The target is a cold-shock protein from unclassified Candidatus Rokubacteria.

Target sequence: MDGQIKFYDESTAWGIILGDDGGLYVVRGTLRSGPPLQVGDRVVFEPRAAPGGPRAAGVQRVASAEVPPKTKE

Starting nanobody, numbered sequentially along the chain: DVQLVESGGGSVQAGGSLRLSCAASGKTFSIAVMGWFRQAPGKEREGVAAGTREYGIPYYADSVKGRFTVSLDNAENTVYLQMNSLKPEDTALYYCAAARNLFIRLNDPKDYDYWGQGTQVTVSS

All structures and binding outcomes here are computed predictions, and none comes from an experiment.

## Variant 1: positions 52, 106 and 111

Asparagine in place of the binder's Thr52, arginine in place of Leu106 and serine in place of Asp111 together seem to hurt predicted binding badly. Leu106, in CDR3, rests against target Leu24 and makes a backbone hydrogen bond with target Gly22. Arginine bonds to the backbone of target Asp21 and Gly22 but leaves Leu24, while binder Tyr55 loses target Phe7 and Trp14. Positions 52 and 111 have little or no contact either way. Lost hydrophobic packing may explain the result, though no replacement is isolated.

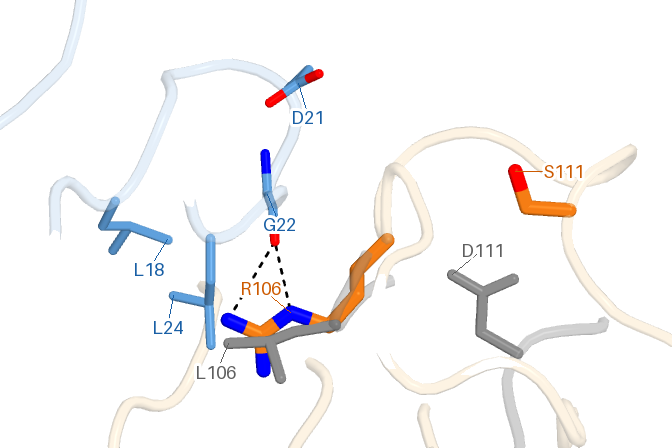
Arginine in place of Leu106 and serine in place of Asp111, shown with target Leu18, Asp21, Gly22 and Leu24 (old side chains gray, new ones orange, target residues blue). The close-ups each come from a single predicted structure, whose polar contacts are dashed; the discussion ignores those that don't recur across predictions.

## Variant 2: position 58

With leucine in place of Pro58 in CDR2, the modelled interaction is reinforced. Proline only grazes target Leu18, and leucine only grazes target Lys6 and Leu18, so the contacts do not explain the gain. Removing proline's backbone constraint might help the loop settle. This variant becomes the baseline.

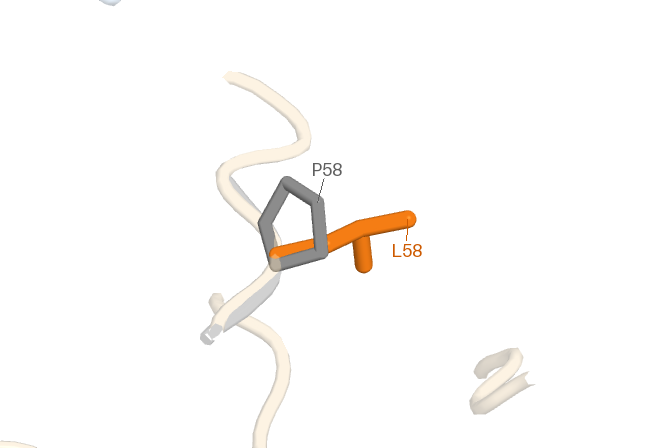
Leucine in place of Pro58, with no target residue near enough to be drawn.

## Variant 3: position 107

Serine in place of Asn107 in CDR3 gives poorer predicted binding. Asparagine hydrogen-bonds to the backbone of Asp21, in a target loop, whereas serine merely brushes target Asp21 and Gly22. The shorter side chain probably cannot reach far enough to make the bond. Asn107 stays.

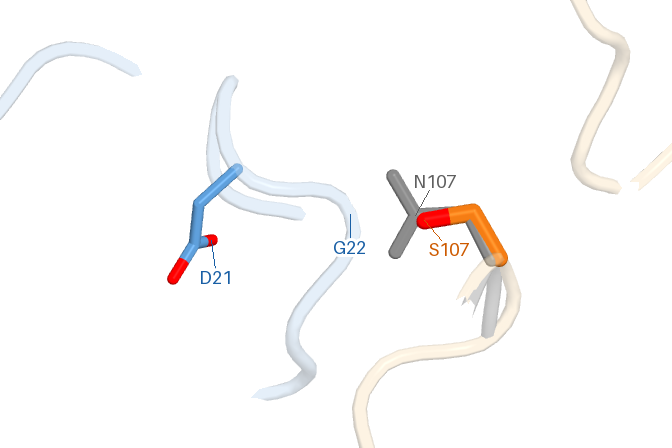
Serine in place of Asn107, shown with target Asp21 and Gly22.

## Variant 4: position 57

With tryptophan in place of Ile57 in CDR2, predicted recognition of the target is much poorer. Isoleucine nestles against Lys6, Ile16 and Leu24 on the target's strands. The variant cannot be placed reliably, so its contacts are unknown, but a broad, rigid ring may not fit a spot that suits a compact, branched side chain.

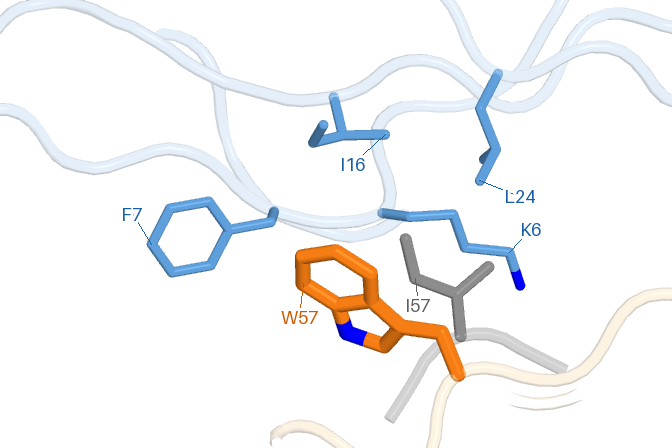
Tryptophan in place of Ile57, shown with target Lys6, Phe7, Ile16 and Leu24.

## Variant 5: positions 103, 104 and 105

Tryptophan in place of Phe103, valine in place of Ile104 and serine in place of Arg105, all in CDR3, seem very damaging to predicted binding. Phe103 covers target Trp14, Ile16, Leu24, Val26 and Pro54. Tryptophan loses Trp14 and reaches toward the target's Gly52 and Gly53 loop. Valine lacks the backbone hydrogen bond from Ile104 to target Leu24. Serine trades the baseline's salt bridge with target Asp21 for a bond to that residue's backbone. Any of these losses could contribute.

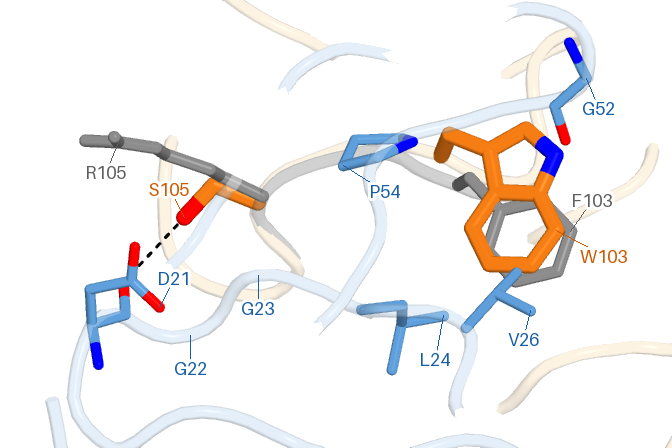
Tryptophan in place of Phe103 and serine in place of Arg105, shown with target residues including Asp21, Leu24, Val26 and Gly52.

## Variant 6: position 57

Histidine in place of Ile57 severely undermines the modelled interaction. Isoleucine's fit against target Lys6, Ile16 and Leu24 gives way to an uncertain binding arrangement. Histidine is smaller than tryptophan, so bulk alone is an unlikely explanation. The site may need isoleucine's shape and nonpolar surface.

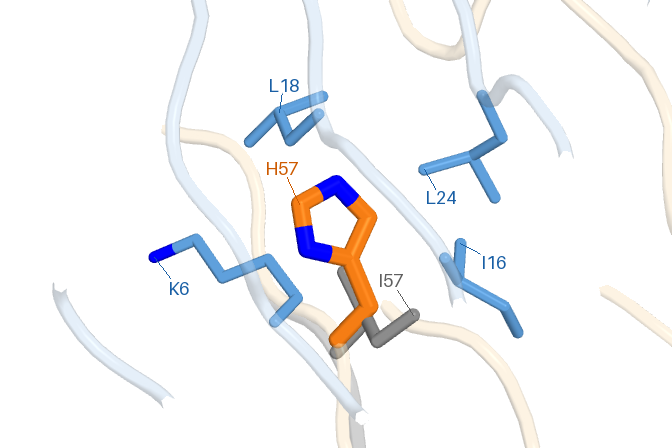
Histidine in place of Ile57, laid onto the baseline's pose with target Lys6, Ile16, Leu18 and Leu24.

## Variant 7: position 55

The bottom line on arginine in place of Tyr55, in CDR2, is far poorer predicted binding. Tyrosine lies against target Phe7, Trp14 and Ile16. Arginine keeps only Phe7, and binder Phe103 also loses target Pro54. A flexible, charged side chain probably covers this aromatic, hydrophobic patch less well than a flat ring does.

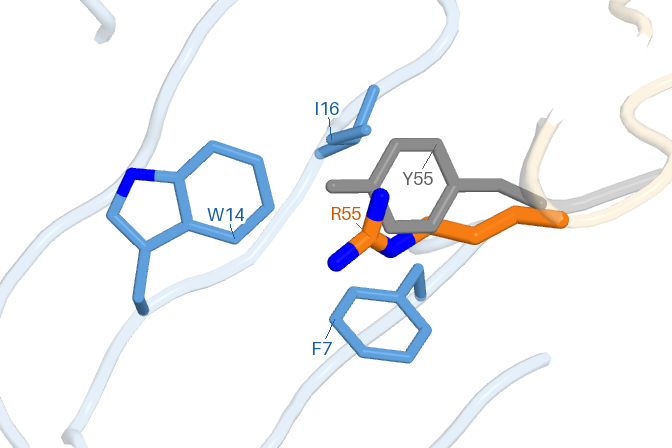
Arginine in place of Tyr55, shown with target Phe7, Trp14 and Ile16.

## Variant 8: positions 55, 105 and 106

With methionine in place of Tyr55, leucine in place of Arg105 and aspartate in place of Leu106, computed recognition is much poorer. No dependable model of the complex emerges. The replacements remove the ring beside target Phe7 and Trp14, remove the charge partner of target Asp21, and introduce an acid where leucine met target Leu24. Their effects cannot be separated.

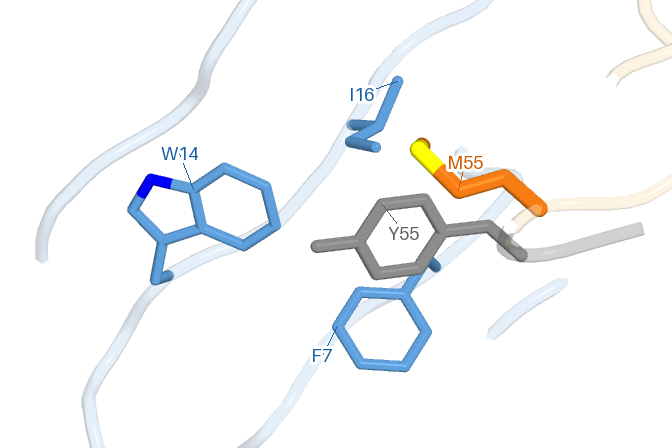
Methionine in place of Tyr55, laid onto the baseline's pose with target Phe7, Trp14 and Ile16.

## Variant 9: positions 52, 55 and 57

Serine in place of Thr52, with methionine in place of both Tyr55 and Ile57, seems to hurt predicted binding greatly. Again the binder's placement is uncertain. In the baseline, Thr52 only skims target Leu24, while Tyr55 and Ile57 meet over target Ile16. Methionine is nonpolar too, which suggests that shape matters here, though the serine may share the blame.

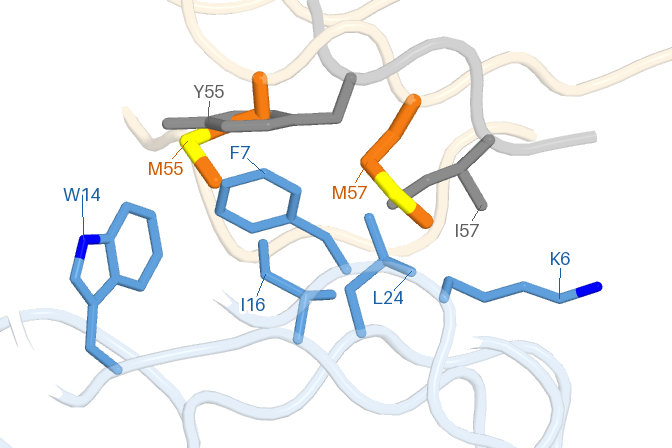
Methionine in place of Tyr55 and Ile57, shown with target Lys6, Phe7, Trp14, Ile16 and Leu24.

## Variant 10: positions 100, 106 and 107

With glutamate in place of Arg100, tyrosine in place of Leu106 and serine in place of Asn107, the modelled interaction is heavily undermined. Position 100 has no stable contact before or after. Tyrosine keeps leucine's contacts with target Gly22 and Leu24 and adds Leu18. However, serine again drops the hydrogen bond to target Asp21, and binder Ile104 loses its backbone bond to target Leu24. Since the serine is unfavorable by itself, this result says little about the tyrosine.

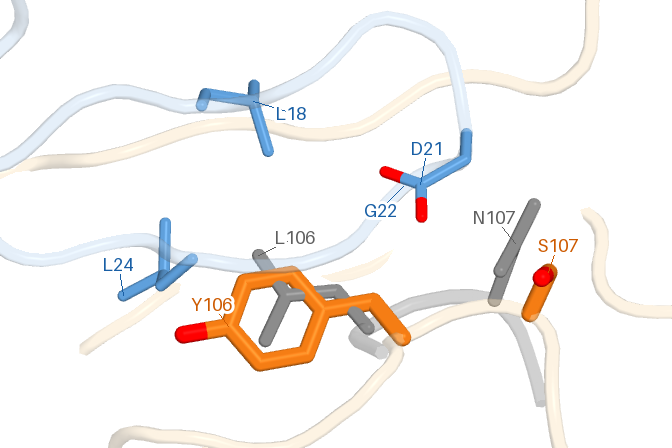
Tyrosine in place of Leu106 and serine in place of Asn107, shown with target Leu18, Asp21, Gly22 and Leu24.

## Variant 11: position 106

Tryptophan in place of Leu106 gives much poorer predicted binding. It keeps the backbone bond with target Gly22 but leans on that residue instead of Leu24. Binder Tyr59 gains target Leu18 and Leu24, yet binder Phe103 loses target Trp14 and Ile16, and Ile104 loses its backbone bond. The double ring appears to push CDR3 out of position.

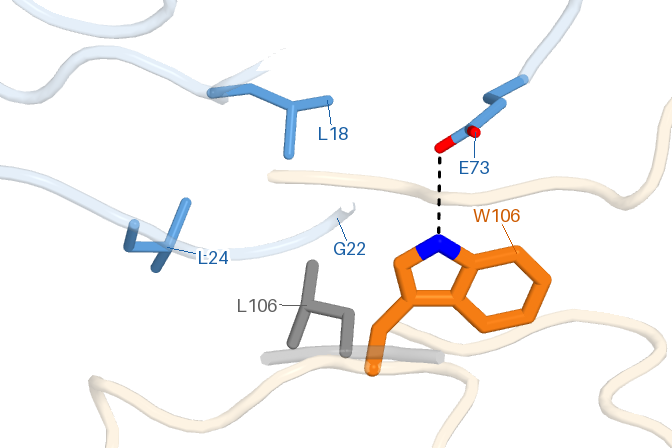
Tryptophan in place of Leu106, shown with target Leu18, Gly22, Leu24 and Glu73.

## Variant 12: position 105

With tyrosine in place of Arg105, predicted recognition of the target is better. The salt bridge to target Asp21 disappears, but the ring lies against target Asp21, Gly23 and Pro54, and tyrosine hydrogen-bonds to target Tyr25. Binder Tyr59 gains target Gly22, while binder Phe103 gives up Pro54. Glycine leaves the strand surface open to a flat ring, and that broader coverage plausibly outweighs an exposed charge pair. This variant becomes the baseline.

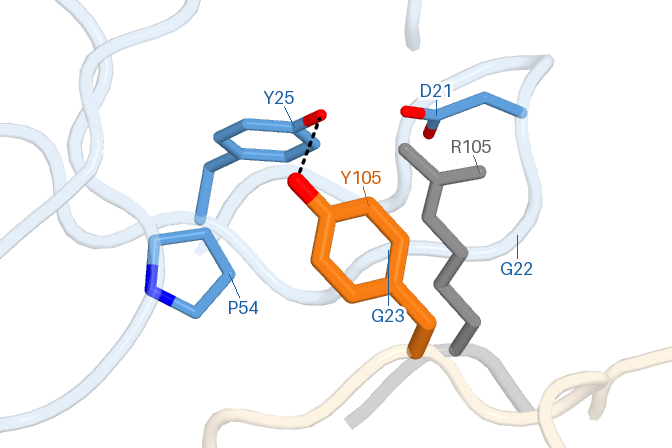
Tyrosine in place of Arg105, shown with target Asp21, Gly22, Gly23, Tyr25 and Pro54.

## Variant 13: position 52

Leucine in place of Thr52 in CDR2 seems to hurt predicted binding severely. Leucine presses against target Leu24, which threonine only skims, but binder Ile57 and Leu102 both lose that same residue. The new contact apparently crowds out existing ones, so Thr52 stays.

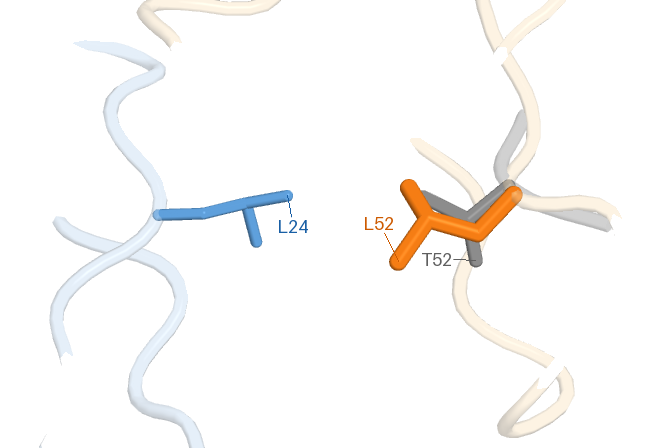
Leucine in place of Thr52, shown with target Leu24.

## Variant 14: position 103

Isoleucine in place of Phe103 leaves the modelled interaction essentially undisturbed. It keeps target Ile16 and Val26, exchanging Trp14, Leu24 and Tyr25 for Gly53 and Pro54, while binder Leu102 loses target Leu24. An aromatic ring therefore seems dispensable if another hydrophobic group covers enough surface. With no clear gain, the baseline keeps Phe103.

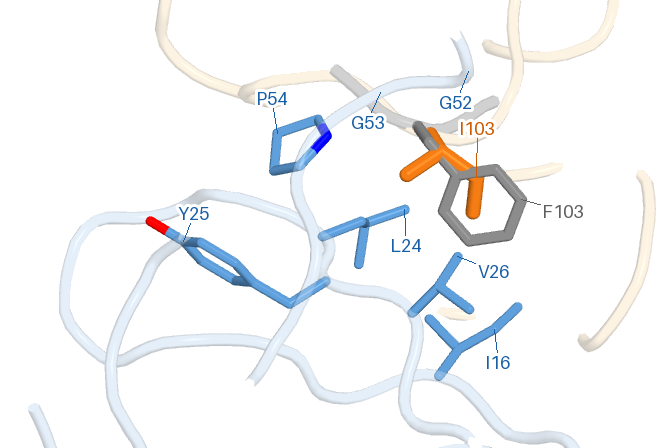
Isoleucine in place of Phe103, shown with target residues including Ile16, Val26, Gly53 and Pro54.

## Variant 15: positions 32, 106 and 111

Lysine in place of Ala32, tyrosine in place of Leu106 and asparagine in place of Asp111 together improve predicted binding. Position 32, in CDR1, and position 111, in CDR3, have no lasting target contact before or after. Tyrosine preserves both the backbone bond with target Gly22 and the contact with target Leu24, unlike the arginine and tryptophan variants, which leave Leu24. The contacts do not account for the gain, and no single replacement can be credited. All three enter the baseline.

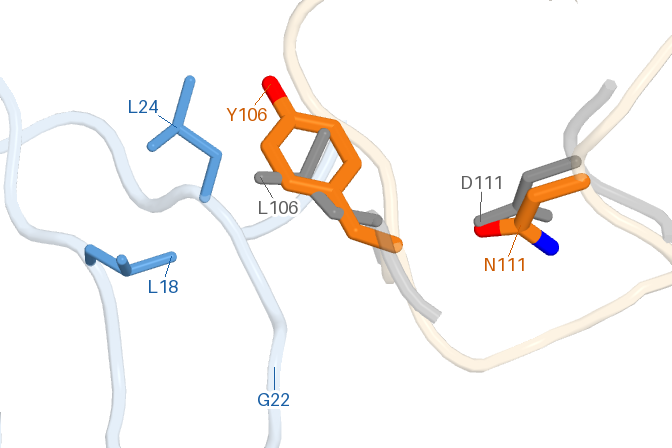
Tyrosine in place of Leu106 and asparagine in place of Asp111, shown with target Leu18, Gly22 and Leu24.

## Variant 16: position 103

With valine in place of Phe103, computed recognition is far poorer. Valine keeps target Leu24 and Val26 and adds Gly53, but loses Trp14, Ile16 and Tyr25. Isoleucine, just one carbon larger, still reaches target Ile16, so valine is probably too small to span the patch.

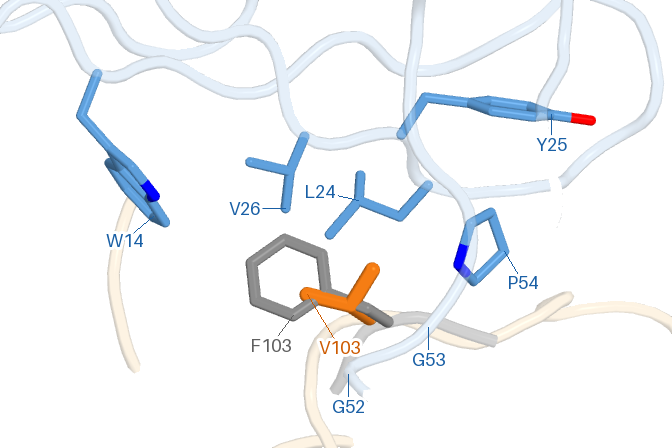
Valine in place of Phe103, shown with target residues including Trp14, Leu24, Val26 and Gly53.

## Variant 17: positions 104, 106 and 107

Valine in place of Ile104, phenylalanine in place of Tyr106 and threonine in place of Asn107 seem to hurt predicted binding considerably. Phenylalanine keeps tyrosine's contacts and adds target Leu18. Valine again lacks the backbone bond with target Leu24, threonine loses the bond to target Asp21, and binder Phe103 loses target Tyr25. The missing hydrogen bonds are a plausible cause, though no replacement is isolated.

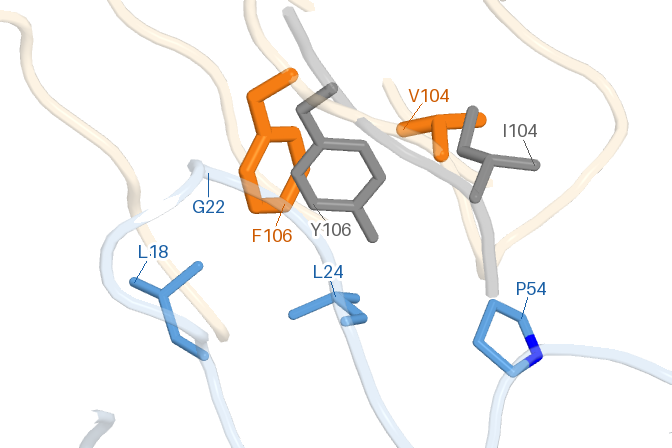
Phenylalanine in place of Tyr106 and valine in place of Ile104, shown with target Leu18, Gly22, Leu24 and Pro54.

## The resulting design

Variant 15 is the best overall, carrying Lys32, Leu58, Tyr105, Tyr106 and Asn111. Its predicted binding is far better than the starting nanobody's, and its interface is modelled with confidence.

Final sequence: DVQLVESGGGSVQAGGSLRLSCAASGKTFSIKVMGWFRQAPGKEREGVAAGTREYGILYYADSVKGRFTVSLDNAENTVYLQMNSLKPEDTALYYCAAARNLFIYYNDPKNYDYWGQGTQVTVSS

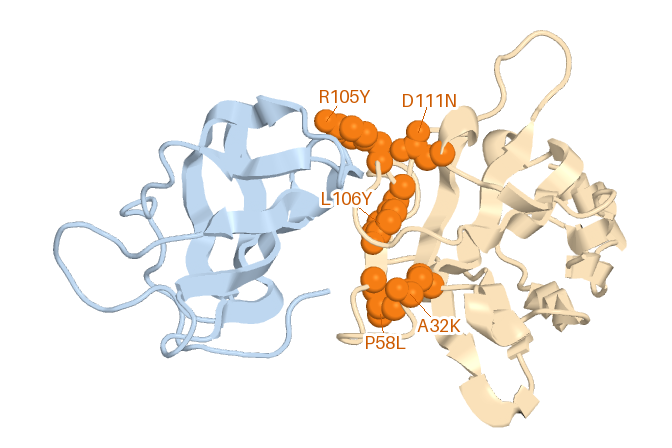
The final complex, with the target pale blue, the binder pale orange and side chains that differ from the start as orange spheres.

## What this target wants

The predictions favor closely fitted hydrophobic coverage of the target's strands. In CDR2, that means a tyrosine ring at 55 against target Phe7, Trp14 and Ile16, and isoleucine at 57 against target Lys6, Ile16 and Leu24. Leucine is preferred to proline at 58, although it makes little contact.

In CDR3, they favor phenylalanine or isoleucine at 103, reaching target Ile16 and Val26, and tyrosine at 105 over target Gly23. Binder Leu102 and a leucine or tyrosine at 106 help surround target Leu24. Hydrogen bonds run from binder Ile104, Tyr106 and Asn107 to the backbone of target Leu24, Gly22 and Asp21, respectively, and appear worth preserving.

The predictions argue against arginine at 55, tryptophan or histidine at 57, valine at 103 and serine at 107. They also disfavor leucine at 52 and tryptophan at 106, where extra bulk adds contacts but seems to dislodge neighbors that already fit.